Client: My target is a protein-tyrosine phosphatase from Micrococcales: MSFRSGDRFTLLTVCTGNICRSPAAERLFAAAFTMEQITVASAGTHAMVGSPISPPMAALLDDVGAPTGGFSARLLTEDQIDGADVVLAMTREHRSFVVGMVPAAVKRTFTLREFARLTTRVSSAELDEAAGPDAGAARRLGALVPRAARHRAPVQPELDDVVDPYQRAEQVYEKSFGQILPAVRTIARAALRM

My starting binder is this nanobody: QVQLVESGGGLVQPGGSLRLSCAASGFTLSDAVMNWVRQPPGKGLEWVSDIWGKSGVPTYVDSVEGRFTIIRDNDKKMVYLQMTSLKTEDTAVYYCAKDGNWLDWDSLDHEGQGTQVTVSS

Folding the sequences together gives this model.
Amino acid sequence: MSFRSGDRFTLLTVCTGNICRSPAAERLFAAAFTMEQITVASAGTHAMVGSPISPPMAALLDDVGAPTGGFSARLLTEDQIDGADVVLAMTREHRSFVVGMVPAAVKRTFTLREFARLTTRVSSAELDEAAGPDAGAARRLGALVPRAARHRAPVQPELDDVVDPYQRAEQVYEKSFGQILPAVRTIARAALRM
Amino acid sequence: QVQLVESGGGLVQPGGSLRLSCAASGFTLSDAVMNWVRQPPGKGLEWVSDIWGKSGVPTYVDSVEGRFTIIRDNDKKMVYLQMTSLKTEDTAVYYCAKDGNWLDWDSLDHEGQGTQVTVSS
């Protein structure tokens, strides 16, 4: 029945610098799950340790009302991956990096856009049956991860990857954010039974 | 008072194109979050696209990304949905809606009658 300690669920987002893409995903998920037993964190494969969210990305988060303060970039570690119930990488390359560090994480590591797409293949009724009709978002995410994994299928790389906006024009930041936000929305809505 | 009037729907063949219009009045369009939502036959409301006021960032549901484009024209007080490569699954009544939370479409009030899009051979 319960195979994990309590109802808590840990979600980890991963990109390179941990100042643009993975912090945006983290803060959108955190805003969505404020009242839930879900810990949301992020890290970078080559993080700009200690840095805040990049100002252009922070501005986009502010526009939608997601919190930006108190952020400090951090390097990805094996312990963070081990402690995460799901890892959402911003690109296929980041996904491969995570699995290379901790091969045991392969079935719970996805790209963000991949996981969002796979989430649409798992019905609300399926999650209700698996997690219970009154289960909170943490238990629903726990049920979702293995069910999404069963639907994995090859797609073109541009459907999985979030464009890297670092040191690029505002339009690239906007494109990157426009890829992140709908993916986070899809996942969060499924977990929240919306 | 806020008014949103949708138009531009019609009957098109699969693969066709159509541009929907939303005439907006009673508020400052340039700062508003504007949405397109749709209701397929016999189904509930589905979110399609939004455009954020300050940033102008458009977002789309996966099933329409690359085919649909949301456009805001602040001078004409219009929001458009340019649809291409239409599929039978796109058949629905389309509504524009003002504001909303990036996460919660269920609280959006669609205020107009909507405009019917039918994609059929």

Where does it sit?

Consultant: On a mostly helical surface. All structures and binding outcomes here are computed predictions, not measurements. Numbering is sequential along each chain, not by an antibody scheme.

Binder W102 lies against target L28, A32, V64, L181 and V184, while binder L103 reaches target A32 and M194. Their backbone hydrogen bonds go to target R185 and R189, respectively, and those arginines form salt bridges with binder D50 and D106. On the site's acidic side, binder S55 hydrogen-bonds to target D63, and binder V57 meets target E174.

Client: Would the nanobody's N101S+W105I variant be a stronger or a weaker candidate for binding?

Consultant: Stronger, the predictions suggest, so it becomes the parent, the design that further mutations build on. Binder position 101 has no stable contact either way. I105 rests against target R185 and R189 as the tryptophan does, so a large ring seems unnecessary. Binder T59 also gains a hydrogen bond to target R185. Neither mutation can be credited alone.

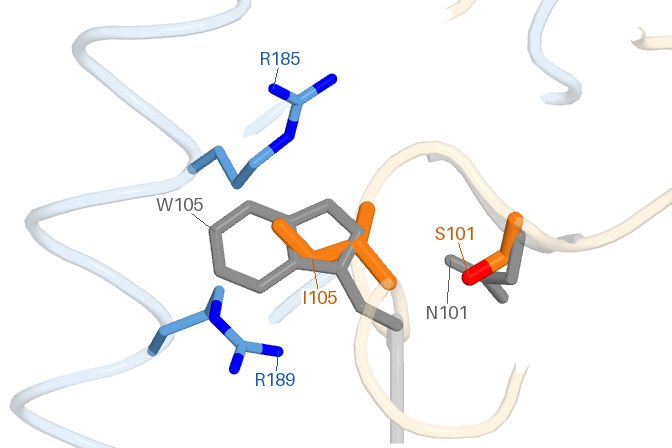
N101S+W105I beside target R185 and R189, with old side chains gray, new ones orange and target residues blue. Each close-up shows one of several predicted models, with close polar atoms joined by dashes; the discussion ignores those that don't recur across predictions.

Client: Does G56N+W102I leave affinity intact?

Consultant: No, predicted affinity drops sharply, and the parent stays. The variant cannot be placed reliably on the target. In the parent, G56 only grazes target D63, whereas W102 covers a broad hydrophobic patch, so losing that ring is the likelier cause.

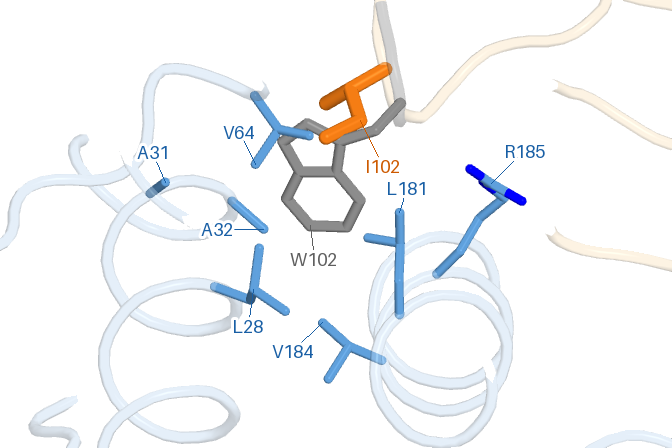
W102I among target L28, A32, V64, L181, V184 and R185.

Client: Would the nanobody bind better or worse after P58K+D106Q?

Consultant: Better, as modelled, and this is the new parent. Binder position 58 skims target G178 either way. Q106 gives up the salt bridge to target R189, while binder W47 gains contact with that arginine. Binder K54 and S55 lose backbone hydrogen bonds to target D63. Perhaps the arginine is better accommodated against tryptophan than paired with aspartate.

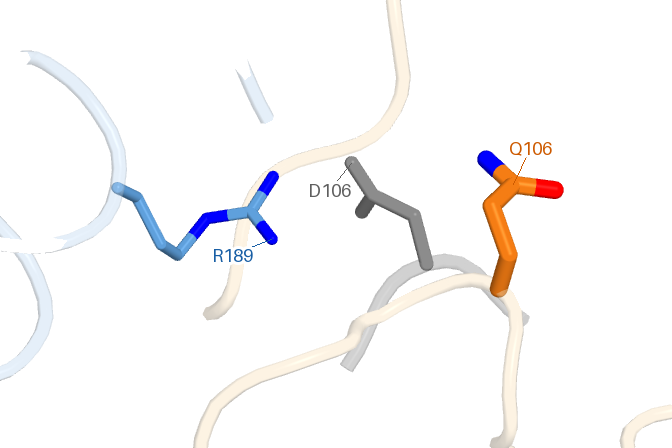
D106Q near target R189.

Client: Is D104N+Q106E a stronger or a weaker candidate?

Consultant: Much weaker, by prediction, so it is dropped. Binder N104 keeps the aspartate's contact with target M194 but lacks its charge. E106 restores the salt bridge to target R189, and binder W47 loses that arginine. Either mutation could be responsible, but an added salt bridge evidently guarantees nothing.

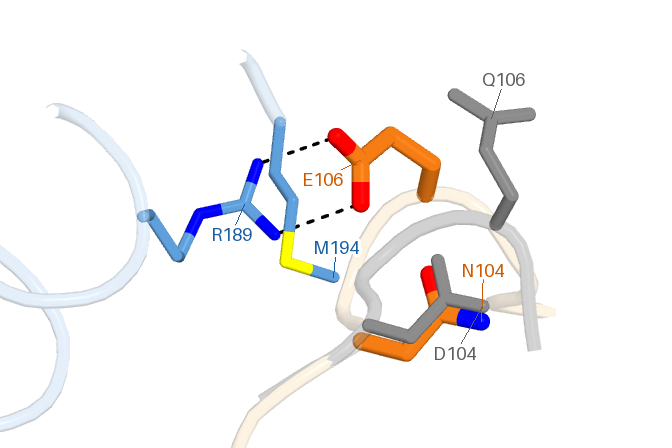
D104N+Q106E with target R189 and M194.

Client: Does affinity survive K54G+I105Y?

Consultant: No, computed affinity falls steeply. Binder position 54 stays marginal to target D63, and Y105 meets target R189 as isoleucine does, but binder W47 again loses that arginine. The bulkier ring may disturb the packing, or glycine may loosen its loop.

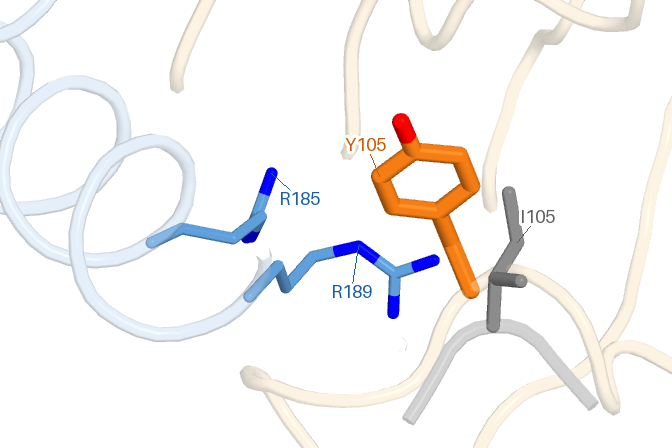
I105Y beside target R185 and R189.

Client: Would binding be better or worse after L103I+Q106E?

Consultant: Better, the predictions say, and both mutations enter the parent. Binder I103 keeps leucine's contacts with target A32 and M194 and the backbone hydrogen bond to R189, and adds packing against target A188 and R189. Branching nearer the backbone seems to fit this surface more snugly. Binder E106 has no lasting target contact here.

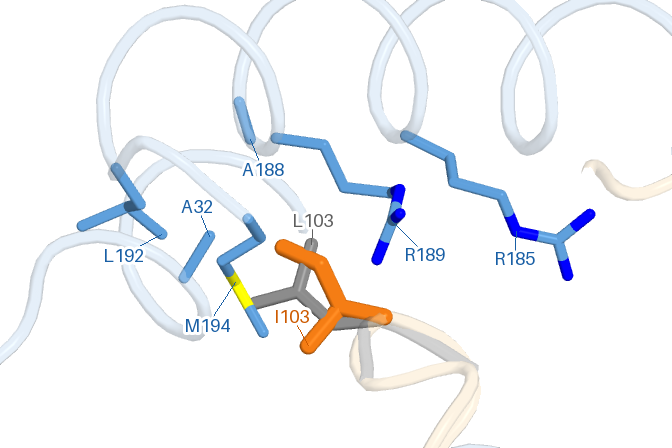
L103I among target A32, A188, R189 and M194.

Client: Would D31K+I103L make a stronger or a weaker candidate?

Consultant: Far weaker, as predicted from the structure. Binder position 31 makes no stable contact with either charge. Leucine at 103 gives up the packing on target A188 and R189, and that arginine leaves binder W47 and pairs with binder E106. This points toward the reversion, although D31K may contribute.

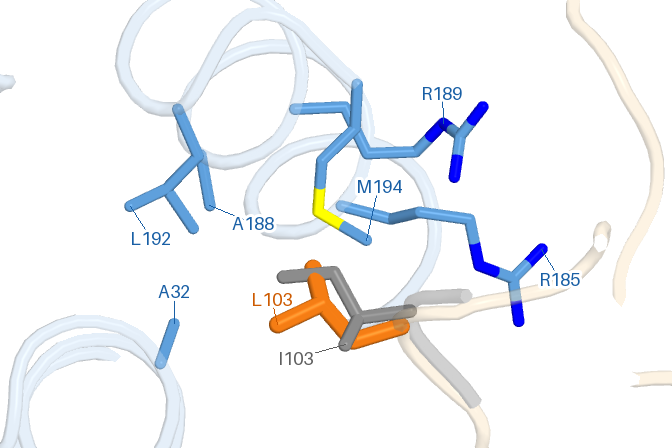
I103L with target A32, A188, R189 and M194.

Client: Is affinity intact after K54V+S55D?

Consultant: No, it is expected to fall a long way. Binder V54 loses lysine's faint touch on target D63. D55 loses serine's hydrogen bond to that residue and only brushes target E174. Removing a positive charge and adding a negative one probably suits this acidic region poorly.

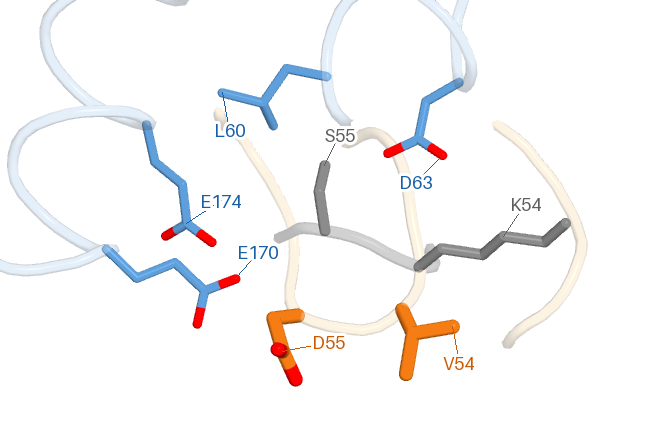
K54V+S55D near target L60, D63, E170 and E174.

Client: Does the nanobody bind better or worse with I103L+L108A?

Consultant: Much worse, in the predictions. Binder position 108 has no persistent contact before or after. L103 again loses the packing on target A188 and R189, and the arginine trades binder W47 for E106. The same pattern with a different partner mutation strengthens the case for isoleucine.

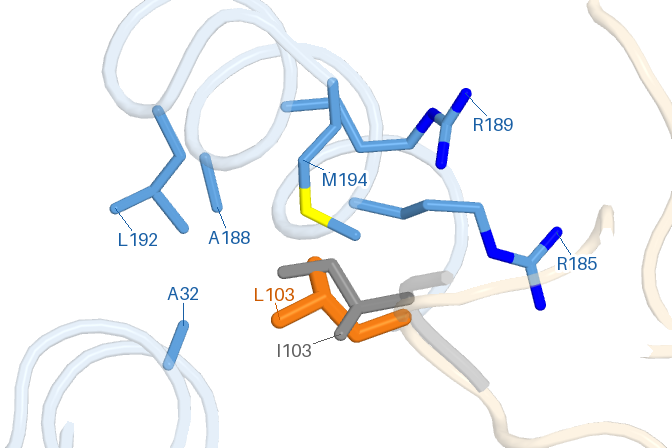
I103L beside target A32, A188, R189 and M194.

Client: Is S55D+I105L a stronger or a weaker candidate?

Consultant: Weaker, as computed. Binder L105 still lies against target R189, but D55 forfeits the hydrogen bond to target D63, and binder V57 slips off target F177. A new salt bridge from binder E65 to target R113 apparently cannot compensate. Repulsion between acids is again plausible.

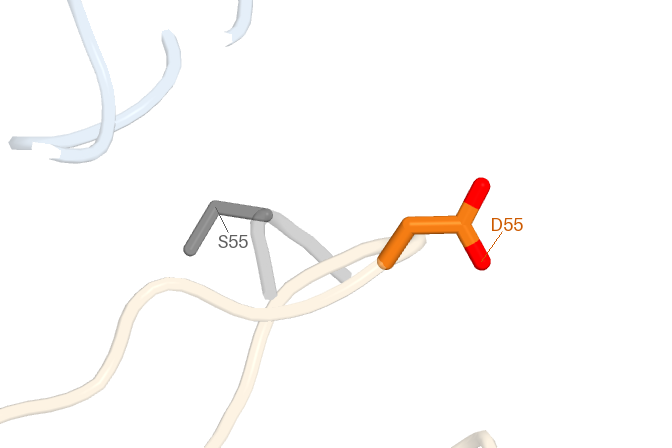
S55D, with the parent laid onto the variant's pose and no target residue close enough to draw.

Client: Does K58S+T59E preserve affinity?

Consultant: No, modelled affinity drops heavily, and no dependable binding arrangement emerges. The parent's K58 hardly reaches target G178, but its T59 nestles against target L181 and P182. A longer, charged glutamate probably fits badly on that nonpolar surface, and losing the lysine may add to the cost.

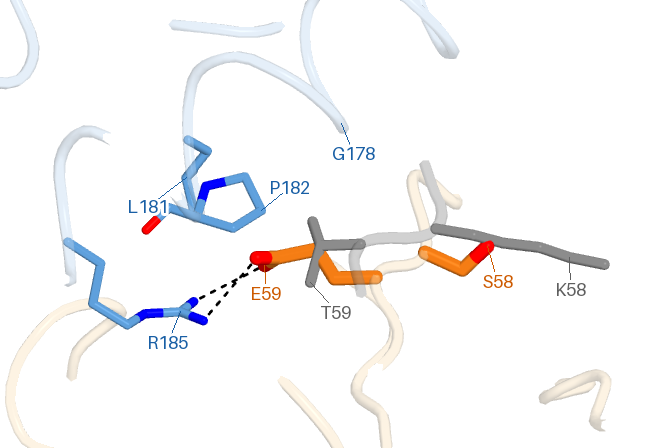
K58S+T59E with target G178, L181, P182 and R185.

Client: Better or worse binding after K54G+I103L?

Consultant: Far worse, by prediction. Binder G54, like lysine, only grazes target D63. L103 once more sheds the packing on target A188 and R189, with the same switch from binder W47 to E106. Both mutations appear in other poor variants, so their shares remain uncertain.

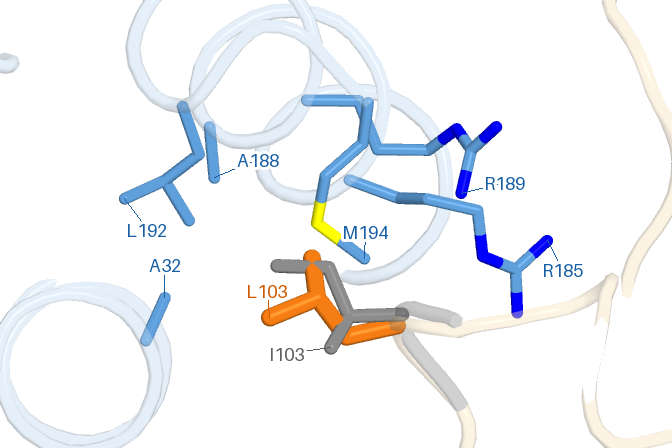
I103L amid target A32, A188, R189 and M194.

Client: Would D50E+D104T be stronger or weaker?

Consultant: Weaker, the predictions indicate. Binder E50 keeps the salt bridge to target R185, while T104 only skims target R189 and M194, where aspartate rests against the methionine. Binder V57 gains target L60, and binder E65 pairs with target R113. The looser contact at 104 or the longer acid at 50 may outweigh those gains.

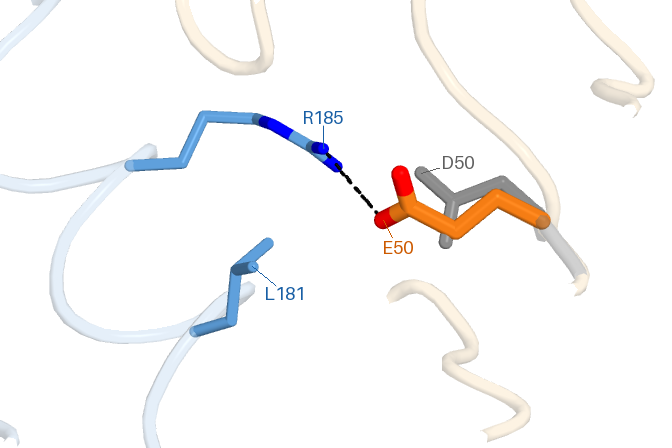
D50E near target L181 and R185.

Client: Does affinity hold with D50W+V57H?

Consultant: No, predicted affinity is much lower. Binder W50 lies against target L181, P182 and R185 but cannot form aspartate's salt bridge. H57 gains a hydrogen bond to target E174 yet lacks valine's contact with target F177, and binder S55 loses its bond to target D63. Added bulk seems a poor substitute for charge pairing, though the mutations are not separated.

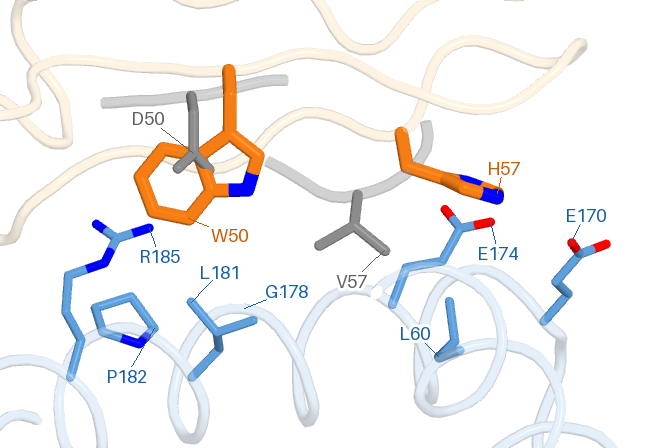
D50W+V57H with target E174, L181, P182 and R185.

Client: Would it bind better or worse after I103Y+D104Q?

Consultant: Much worse, as modelled. Binder Y103 keeps the backbone hydrogen bond and reaches target L192, but loses the packing on target A188 and R189. Binder Q104 still meets target M194, while binder V57 leaves target F177. As with leucine, shape at 103 seems to matter more than hydrophobic bulk.

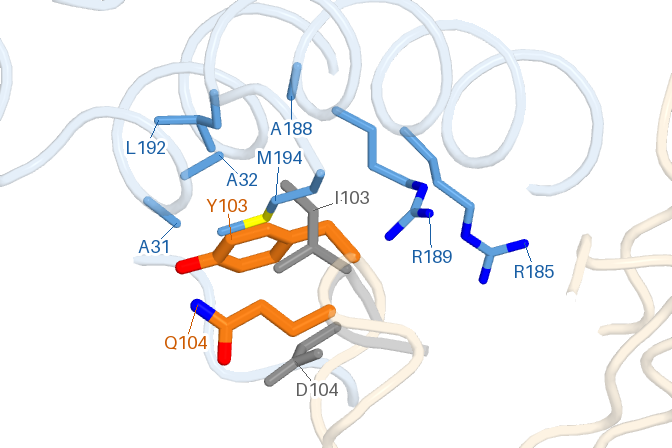
I103Y+D104Q among target A32, A188, R189, L192 and M194.

Client: Is K54T+V57E a stronger or a weaker candidate?

Consultant: Far weaker in the predictions, with no trustworthy placement on the target. The parent's V57 lies against target E174 and F177, so glutamate would probably be repelled there. Threonine also removes a positive charge near target D63.

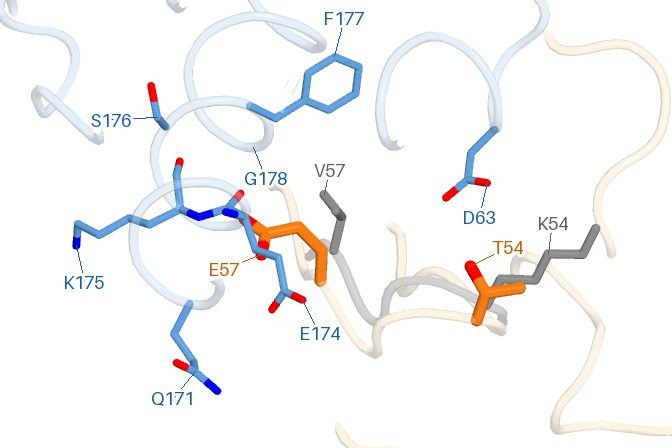
K54T+V57E laid onto the parent's pose, near target D63, E174 and F177.

Client: Which design is best overall?

Consultant: The parent carrying P58K+N101S+L103I+W105I+D106E relative to the start. Its predicted binding is far better, and its interface is modelled with confidence. Its sequence is: QVQLVESGGGLVQPGGSLRLSCAASGFTLSDAVMNWVRQPPGKGLEWVSDIWGKSGVKTYVDSVEGRFTIIRDNDKKMVYLQMTSLKTEDTAVYYCAKDGSWIDIESLDHEGQGTQVTVSS

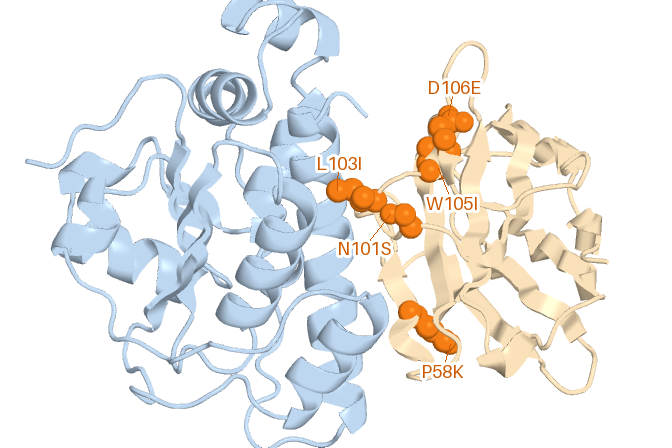
The final complex, with the target pale blue, the binder pale orange and side chains that differ from the start as orange spheres.

Client: What does this target want from a binder?

Consultant: The mutations come in pairs, so single-position preferences are inferences. The predictions favor a large aromatic at binder 102 on the hydrophobic patch, and isoleucine at 103 against target A188 and R189, both with backbone hydrogen bonds. They favor binder D50 paired with target R185, binder W47 and I105 against target R189, and binder D104 on target M194. Binder W52 adds packing around target V64, while compact S55, V57 and T59 suit target D63, F177 and P182, respectively.

They disfavor acids at binder 55, 57 and 59, leucine or tyrosine at 103, and possibly any replacement of K54. Nor do they reward a salt bridge from binder 106 to target R189: every variant that regains it loses binder W47's contact with that arginine and is predicted to bind far worse.